# Pairing with a strand of a MATH domain

How do you persuade the edge of a β-strand to give up water? Its backbone groups need replacement hydrogen bonds, and the oily and charged side chains around it need suitable neighbours. That is the problem posed by our target, a MATH domain-containing protein from Panagrolaimus, of which this sequence may be just one domain.

Here is the target: MSYFANQEMVAIHNWSFENFSPASHLNRHYLQSTDIKTWFINDGIKWGVKLFPNGSSPKDAGFVTLQIDYNGPLKVNARFAFDVFANVNGKEEKVTVETESETYTFSPEIQVLQISRFISHNALVKYGLLIDGYFKMVTKVIYTYDNDLFGTQTAIGAK

And here is our 63-residue starting minibinder: MLTLEVDQDDPPAVEIAGLLMRVAHAAKRSGGRDREALERRAEGLIDFLERNFPRVRIRKELQ

In silico complex, binder last:
């Protein structure tokens, strides 16, 4: 009974970006996945990703910047996990970048999160983080709606 | 707490998980007999996912 009081979604997304060449991309130029995948809870929540192979501002040149985009009518709290893929002796191996991020609030008014220094260009080369010219990534989006005030039975004394 | 972990590359699983979350959310907004009925429907959907979509991870935590 009580475990229905709160719900958490974990959406697993697979992203692949072809022709990824960070040294040859202009600062502020980005790549976007062609697929946008959603969880629906009656409202069309959508998550998207943009990659800036050489940063989204001059201070972040030399880094891959990751941008998370939210599109939905609701206020949500979300945290993220990120894996990328390395070429190790001709084999694709998963590399964890982030096990669990801080929690961020998204809403119709707050649609964007940037991780400005997601991966350095040095790390891309050192760890072989391209698969046949593709940058591949798995994201987990762990999100909830706002804490349920449903269980607040008396608003008079609590507020 | 009900936690659903679903790979977005499995559209049928995403559809059923979405329905489960809609039912659970509706139960949260309801009281009395309506809430009880919606919670029973949610349990049925959980059972369906467990039997037919083994890659979906479901965690149930009492509060």
């Amino acid at each position: 009974m009580s475990y229905f009081a709160n719900q958490e979604m974990v959406a697993i997304h697979n992203w692949s970006f072809e022709n990824f060449s960070p040294a040859s991309h202009l600062n502020r130029h980005y790549l976007q996945s062609t697929d946008i995948k959603t969880w629906f809870i009656n409202d069309g929540i959508k998550w998207g990703v943009k990659l800036f192979p050489n940063g989204s501002s001059p201070k972040d040149a030399g880094f891959v910047t990751l941008q998370i985009d939210y599109n939905g009518p609701l206020k949500v709290n979300a945290r993220f996990a990120f894996d990328v893929f390395a070429n190790v002796n001709g084999k694709e191996e998963k590399v964890t970048v982030e096990t669990e991020s801080e929690t961020y609030t998204f809403s119709p008014e707050i649609q964007v999160l940037q991780i400005s220094r997601f991966i350095s260009h040095n790390a891309l080369v050192k760890y072989g983080l391209l698969i046949d010219g593709y940058f591949k990534m798995v994201t987990k989006v762990i999100y909830t709606y706002d804490n349920d005030l449903f269980g607040t039975q008396t608003a008079i004394g609590a507020k | 707490m009900l936690t659903l972990e679903v790979d977005q590359d499995d559209p049928p699983a995403v559809e059923i998980a979405g329905l489960l979350m809609r039912v659970a959310h509706a139960a949260k907004r309801s009281g009395g007999r309506d809430r009880e009925a919606l919670e029973r429907r949610a349990e049925g959907l959980i059972d369906f996912l467990e039997r037919n979509f083994p890659r979906v991870r479901i965690r149930k935590e009492l509060q």

The structures and binding outcomes you will see are all computational estimates, and none has been measured.

At the outset, the binder's first strand pairs with the target's backbone from Tyr3 to Ile12. Its first helix lies over target Gln7 and Met9, while its second helix and tail gather around target Tyr3 and Phe4. Each variant is made from the running best and compared with it.

## The helices and the amino terminus

A17W on the target is a probable impairment, and a large one. Ala17, in the binder's first helix, only grazes target Trp39, and with tryptophan there the model finds no reliable pose. We can infer that the gap is too small for an indole ring.

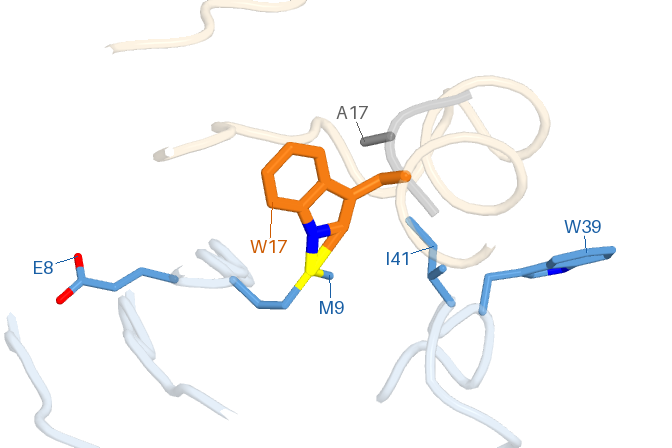
A17W beside target Met9, Trp39 and Ile41, with the old side chain gray, the new one orange and target residues blue. These views use one predicted model apiece and draw its polar contacts as dashes; the text follows the consensus of the predictions, so the two can differ.

Introduced into this binder, M1K/R22N/H25Q is a predicted improvement for binding. Binder Lys1 keeps methionine's backbone hydrogen bond to target Tyr3 and adds a salt bridge to target Glu8. In the first helix, two residues that hardly reached the target give way to amides that do: Asn22 rests against target Ile41, and Gln25 against target Trp39 and Tyr145. We cannot divide the credit, and all three enter the running best.

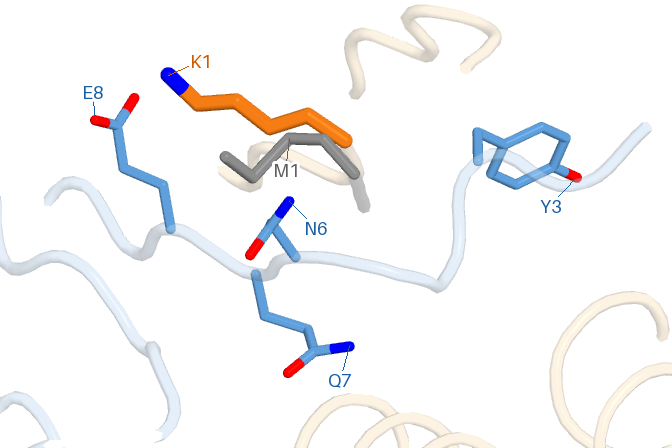
M1K with target Tyr3, Asn6, Gln7 and Glu8.

For variant A24F/E39F/K60V, predicted target affinity is far lower than for the running best. Before the change, binder Ala24 sits against target Gln7, Glu39 hydrogen-bonds to target Ser2 and touches Phe4, and binder Lys60 leans on target Tyr3. Afterwards there is no dependable pose. The new rings may crowd the interface, but no single replacement can be blamed.

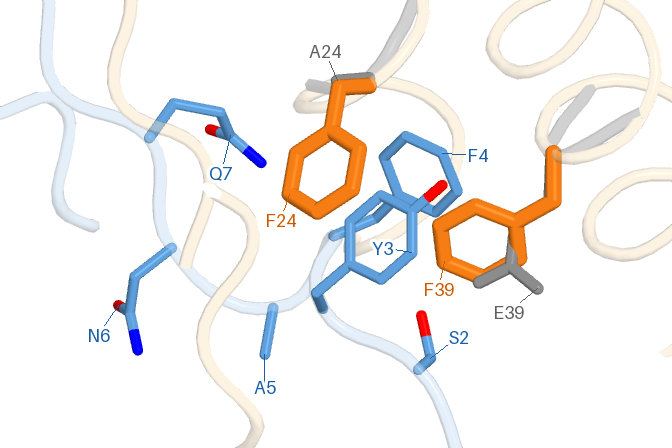
E39F and A24F laid onto the earlier design's pose, near target Ser2, Phe4 and Gln7.

Our model estimates that M21R sharply diminishes binding. Binder Met21 reaches from the first helix to target Gln7, Glu8, Met9 and Trp39, and arginine leaves no credible pose. A nearby glutamate may look inviting, but this sheltered spot probably cannot pay the cost of stripping water from a charged group.

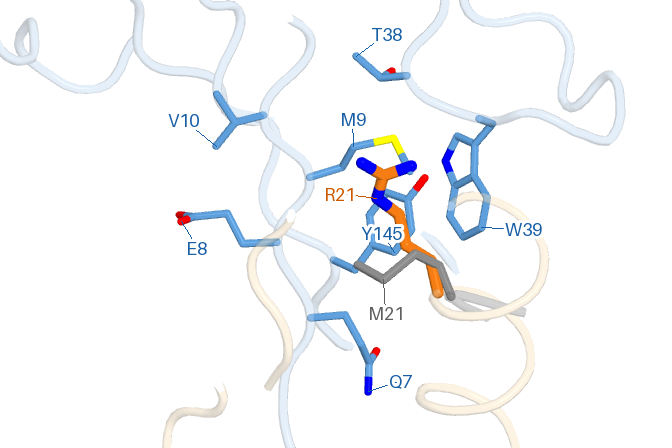
M21R laid onto the earlier design's pose, among target Gln7, Glu8, Met9 and Trp39.

## Around the target's first residues

L62V, applied to this binder, yields a predicted affinity about equal to that of the running best. Leu62, in the binder's tail, touches target Met1 and Tyr3, whereas the shorter valine reaches only Met1. That contact with the ring seems dispensable, though with no gain we keep leucine.

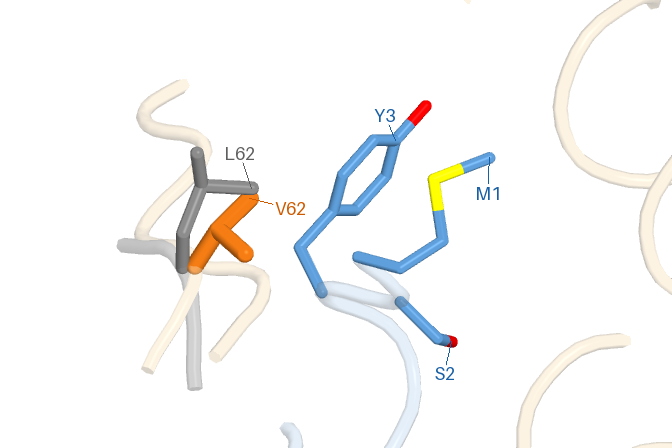
L62V with target Met1, Ser2 and Tyr3.

When K60R is introduced, the modelled complex is essentially no different. On the binder's second strand, arginine lies against target Tyr3 just as lysine does. Both offer the ring a long chain with a positive tip, which may make them interchangeable. Lysine stays.

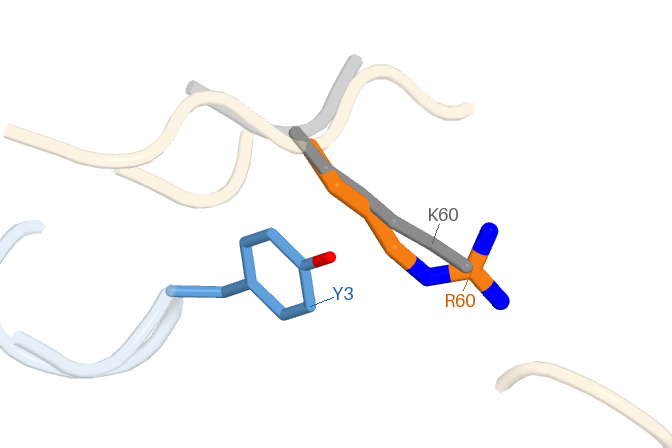
K60R beside target Tyr3.

Q63W on the target is a probable wash. The binder's last residue, Gln63, only brushes target Met1, and tryptophan makes no lasting contact at all. A large hydrophobic ring presumably earns nothing without a surface to settle on, so we leave it behind.

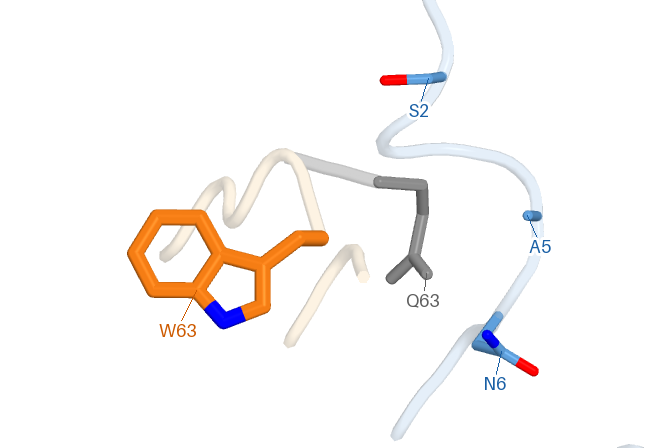
Q63W near target Ser2, Ala5 and Asn6.

Introduced into this binder, K1R is predicted to be neutral for binding. Binder Arg1 reproduces lysine's backbone bond to target Tyr3, its contact with Asn6 and its salt bridge to Glu8. Either cation appears to serve, and we keep lysine.

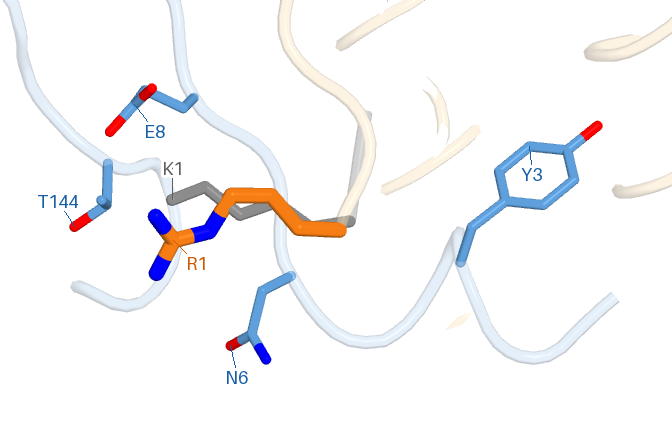
K1R with target Tyr3, Asn6 and Glu8.

For variant E15I/R29L/K60H, expected affinity is far below that of the running best. Binder Glu15 lies against target Phe40, a contact isoleucine gives up. Leu29 relieves the like-charge pairing of binder Arg29 with target Lys159 but finds no steady partner, and binder His60 still touches target Tyr3. Binder Asp7 also loses a hydrogen bond to target Asn14. The Phe40 contact disappears in neutral variants too, so these changes do not clearly explain the drop.

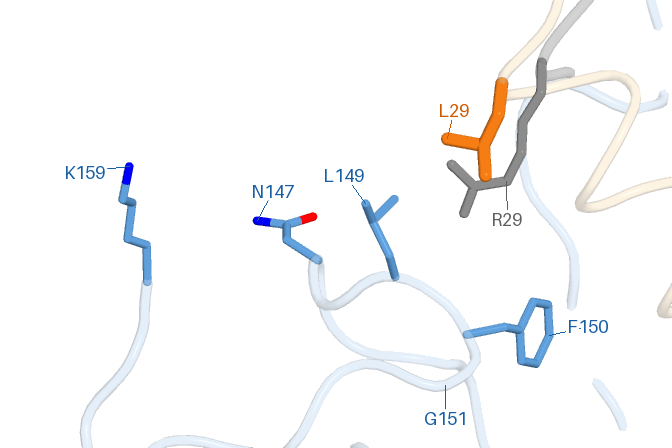
R29L near target Asn147, Phe150 and Lys159.

Our model estimates that E43W boosts binding. Glu43, on the binder's second helix, hydrogen-bonds to target Tyr3 and touches Phe4. Tryptophan gives up the hydrogen bond and lies against both rings, and binder Gln63 gains hydrogen bonds to target Ser2 and Asn6. Covering an aromatic patch with a broad ring is plausibly worth more than the polar contact it displaces. Trp43 joins the running best.

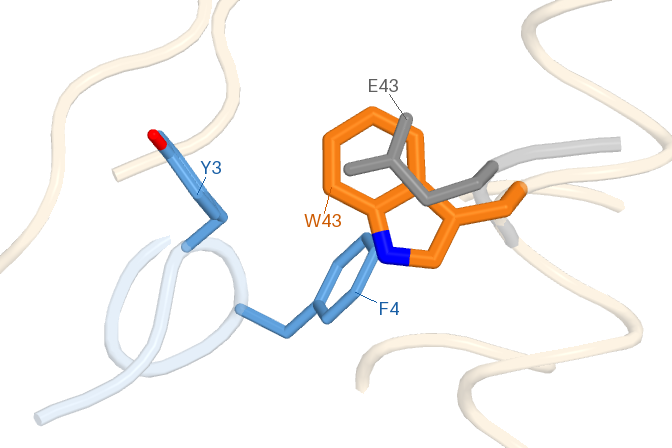
E43W with target Tyr3 and Phe4.

## The paired strand and its neighbours

L2Y, applied to this binder, yields a looser predicted binder of the target. Binder Leu2 makes backbone hydrogen bonds with target Tyr3, Asn6 and Glu8, and nestles against Phe4. With tyrosine the pose shifts: the side chain meets target Gln7 instead, and binder residues 1 and 2 both lose their backbone bonds to target Tyr3. The ring seems too bulky to let this end of the strand seat properly.

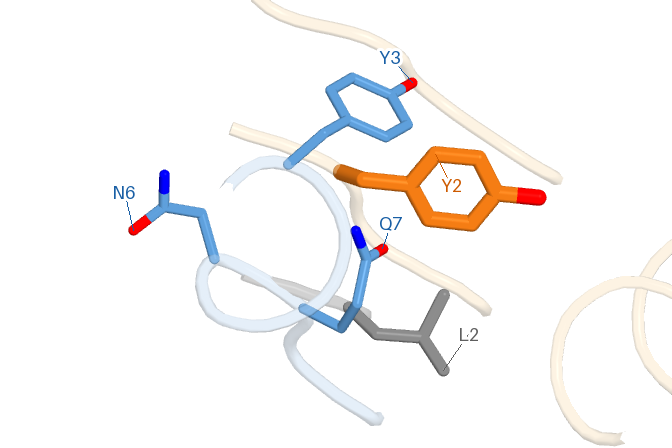
L2Y with the old binder laid onto the new pose, beside target Tyr3, Asn6 and Gln7.

When Q25M is introduced, the complex is predicted to be about as tight as before. In the running best, binder Gln25 hydrogen-bonds to target Gln7 and touches Tyr145. Methionine forfeits the bond but meets both target Trp39 and Tyr145, perhaps an even trade of polar for nonpolar contact. Glutamine stays.

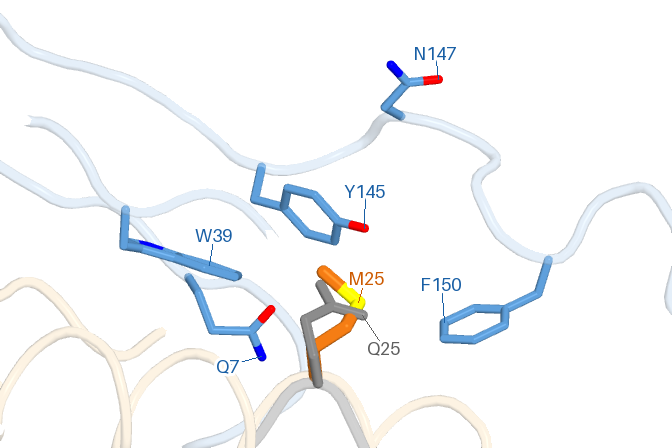
Q25M near target Gln7, Trp39 and Tyr145.

Q8E on the target is a probable impairment, and a severe one. Gln8, in the loop after the binder's first strand, pairs with the backbone of target Ile12, touches Ile36 and hydrogen-bonds to the backbone of Lys37. With glutamate, no trustworthy pose emerges. The shape hardly changes, so chemistry is the likely cause: a carboxylate cannot donate a hydrogen bond as an amide can, and it is costly to bury.

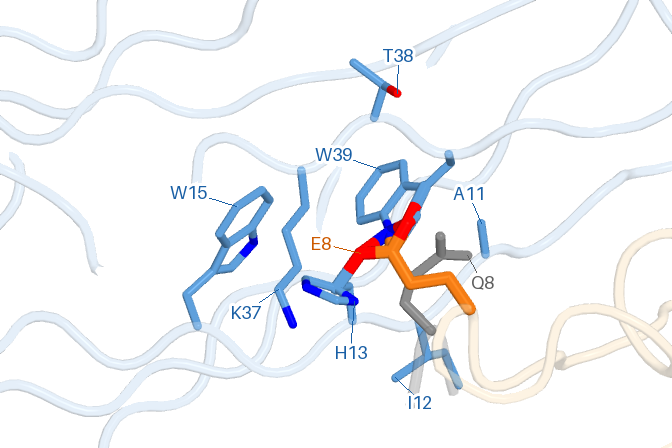
Q8E among target Ala11, Ile12, Lys37 and Trp39.

Introduced into this binder, K1E/E5V/L62H is a major predicted setback for binding. Binder Glu1 turns the salt bridge with target Glu8 into a meeting of like charges. Val5 keeps glutamate's contact with target Val10 and adds Ile12, while binder His62 still touches target Tyr3 and hydrogen-bonds to the backbone of target Met1. Binder Arg59 picks up a salt bridge to target Glu8, evidently without making up the loss. The charge reversal is a natural suspect, but it is not tested alone.

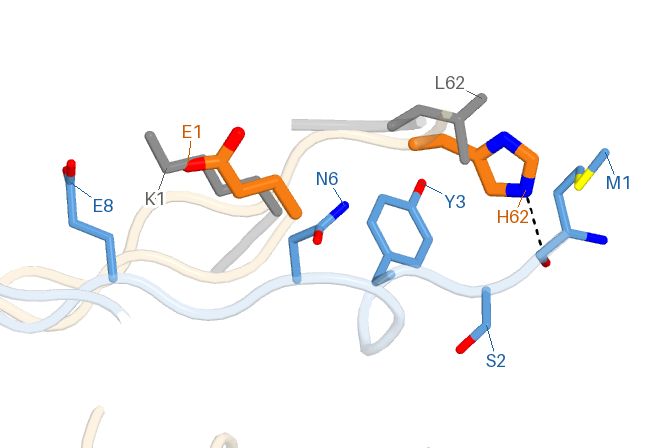
K1E and L62H with target Met1, Tyr3, Asn6 and Glu8.

For variant D7Q/N22R/Q63R, predicted affinity is similar to that of the running best, which we retain. Binder Gln7 still touches target Ile12 but lacks aspartate's hydrogen bond to Asn14. Arg22 abandons asparagine's contacts with target Phe40 and Ile41, and Arg63 drops glutamine's bonds to target Ser2 and Asn6. Either these contacts matter little, or gains elsewhere, such as binder Leu4 meeting target Met9, offset them.

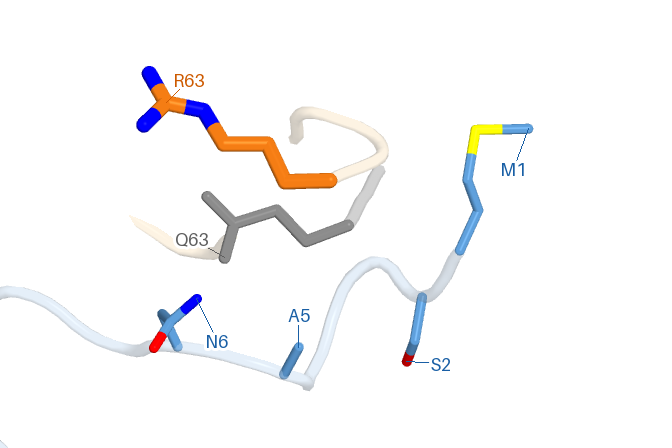
Q63R near target Met1, Ser2, Ala5 and Asn6.

Our model estimates that L2W greatly diminishes binding. Binder Trp2 keeps leucine's contact with target Phe4 but also presses on Gln7. As with tyrosine, the backbone bonds to target Tyr3 vanish, and binder Met21 and Ala24 lose touch with target Gln7. The larger ring does more harm, which supports a size limit here.

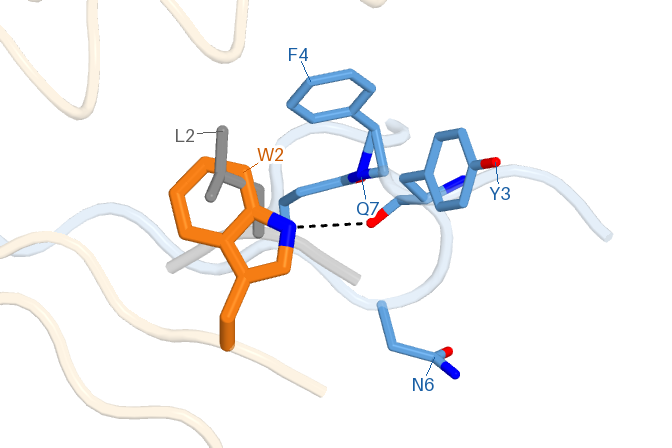
L2W with target Tyr3, Phe4, Asn6 and Gln7.

D7H, applied to this binder, yields a tighter predicted binder of the target. At the end of the binder's first strand, histidine touches target Ile12 and hydrogen-bonds to Asn14, just as aspartate does, while binder Asp9 loses its own bond to Asn14. The contacts do not explain the gain, though a ring may cover Ile12 better while preserving the polar link. His7 is carried forward.

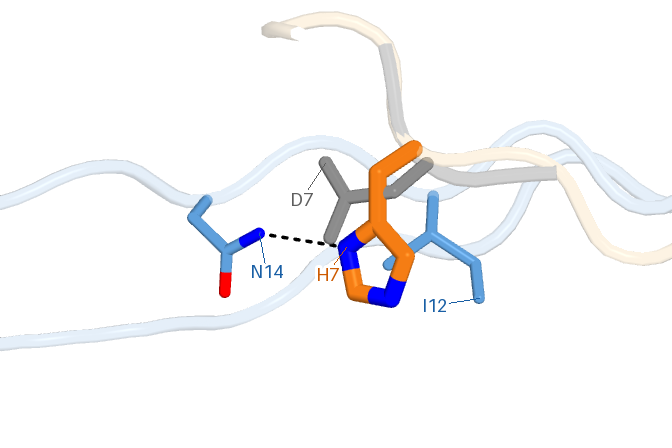
D7H beside target Ile12 and Asn14.

## The first helix and the strand beside it

When K1E/N22D/R35Q is introduced, the modelled complex is weaker. Binder Glu1 again forfeits the salt bridge to target Glu8. Asp22 loses asparagine's hydrogen bond to target Trp39 and its contact with Ile41, and Gln35 makes no steady contact where arginine only skimmed target Ser2. Binder Gln8 also lets go of target Ile36 and Lys37. Both variants carrying Glu1 fare worse, which is suggestive, but each has other replacements.

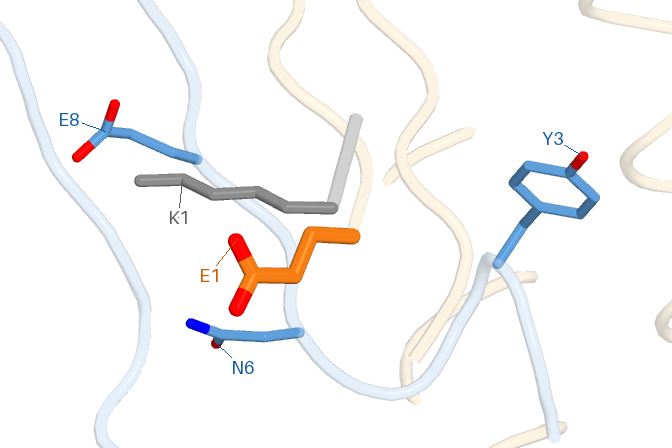
K1E with target Tyr3, Asn6 and Glu8.

M21Y on the target is a probable wash. Binder Tyr21 keeps methionine's contacts with target Gln7, Glu8, Met9 and Tyr145, and adds a hydrogen bond to the backbone of Tyr145. Meanwhile binder Asn22 slips off target Ile41, perhaps cancelling the gain. Since a ring fits here, arginine's trouble looks more like charge than bulk. We keep methionine.

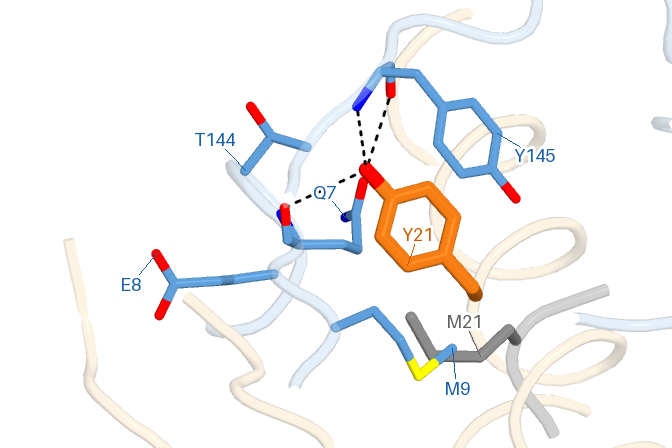
M21Y among target Gln7, Met9 and Tyr145.

## The whole interface

The best design overall carries M1K/D7H/R22N/H25Q/E43W. Its modelled interface is confident, and it is predicted to bind far better than the starting design.

Here is its sequence: KLTLEVHQDDPPAVEIAGLLMNVAQAAKRSGGRDREALERRAWGLIDFLERNFPRVRIRKELQ

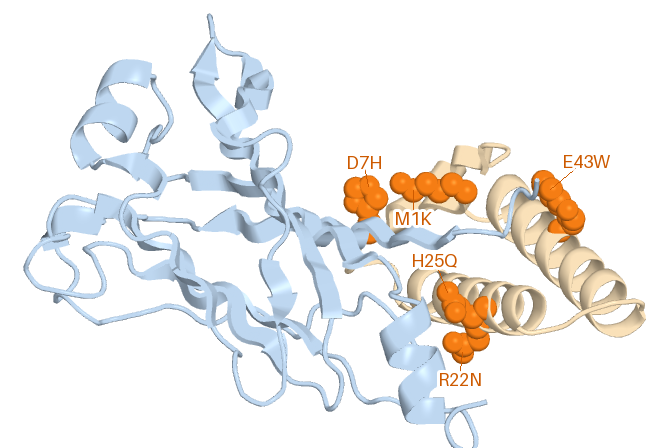
The final complex, with the target pale blue, the binder pale orange and side chains that differ from the start shown as orange spheres.

So what does this target want? The predictions favor an intact backbone pairing between binder residues 1 to 8 and the target's stretch from Tyr3 to Ile12. Along the binder's side, they favor leucine over large rings at position 2, histidine at 7 beside target Ile12 and Asn14, and glutamine's neutral amide over an acid at 8. At position 1 they lean toward lysine or arginine facing target Glu8 and away from glutamate, although that evidence comes largely from combined replacements.

On the binder's helices, the predictions favor tryptophan at 43 to cover target Tyr3 and Phe4, a small side chain such as alanine at 17, and uncharged methionine or tyrosine at 21 over target Met9. Glutamine and methionine serve equally at 25, and the binder's tail accepts the single replacements tried without gaining from them. What they warn against is bulk at binder positions 2 and 17 and charge at 8 and 21.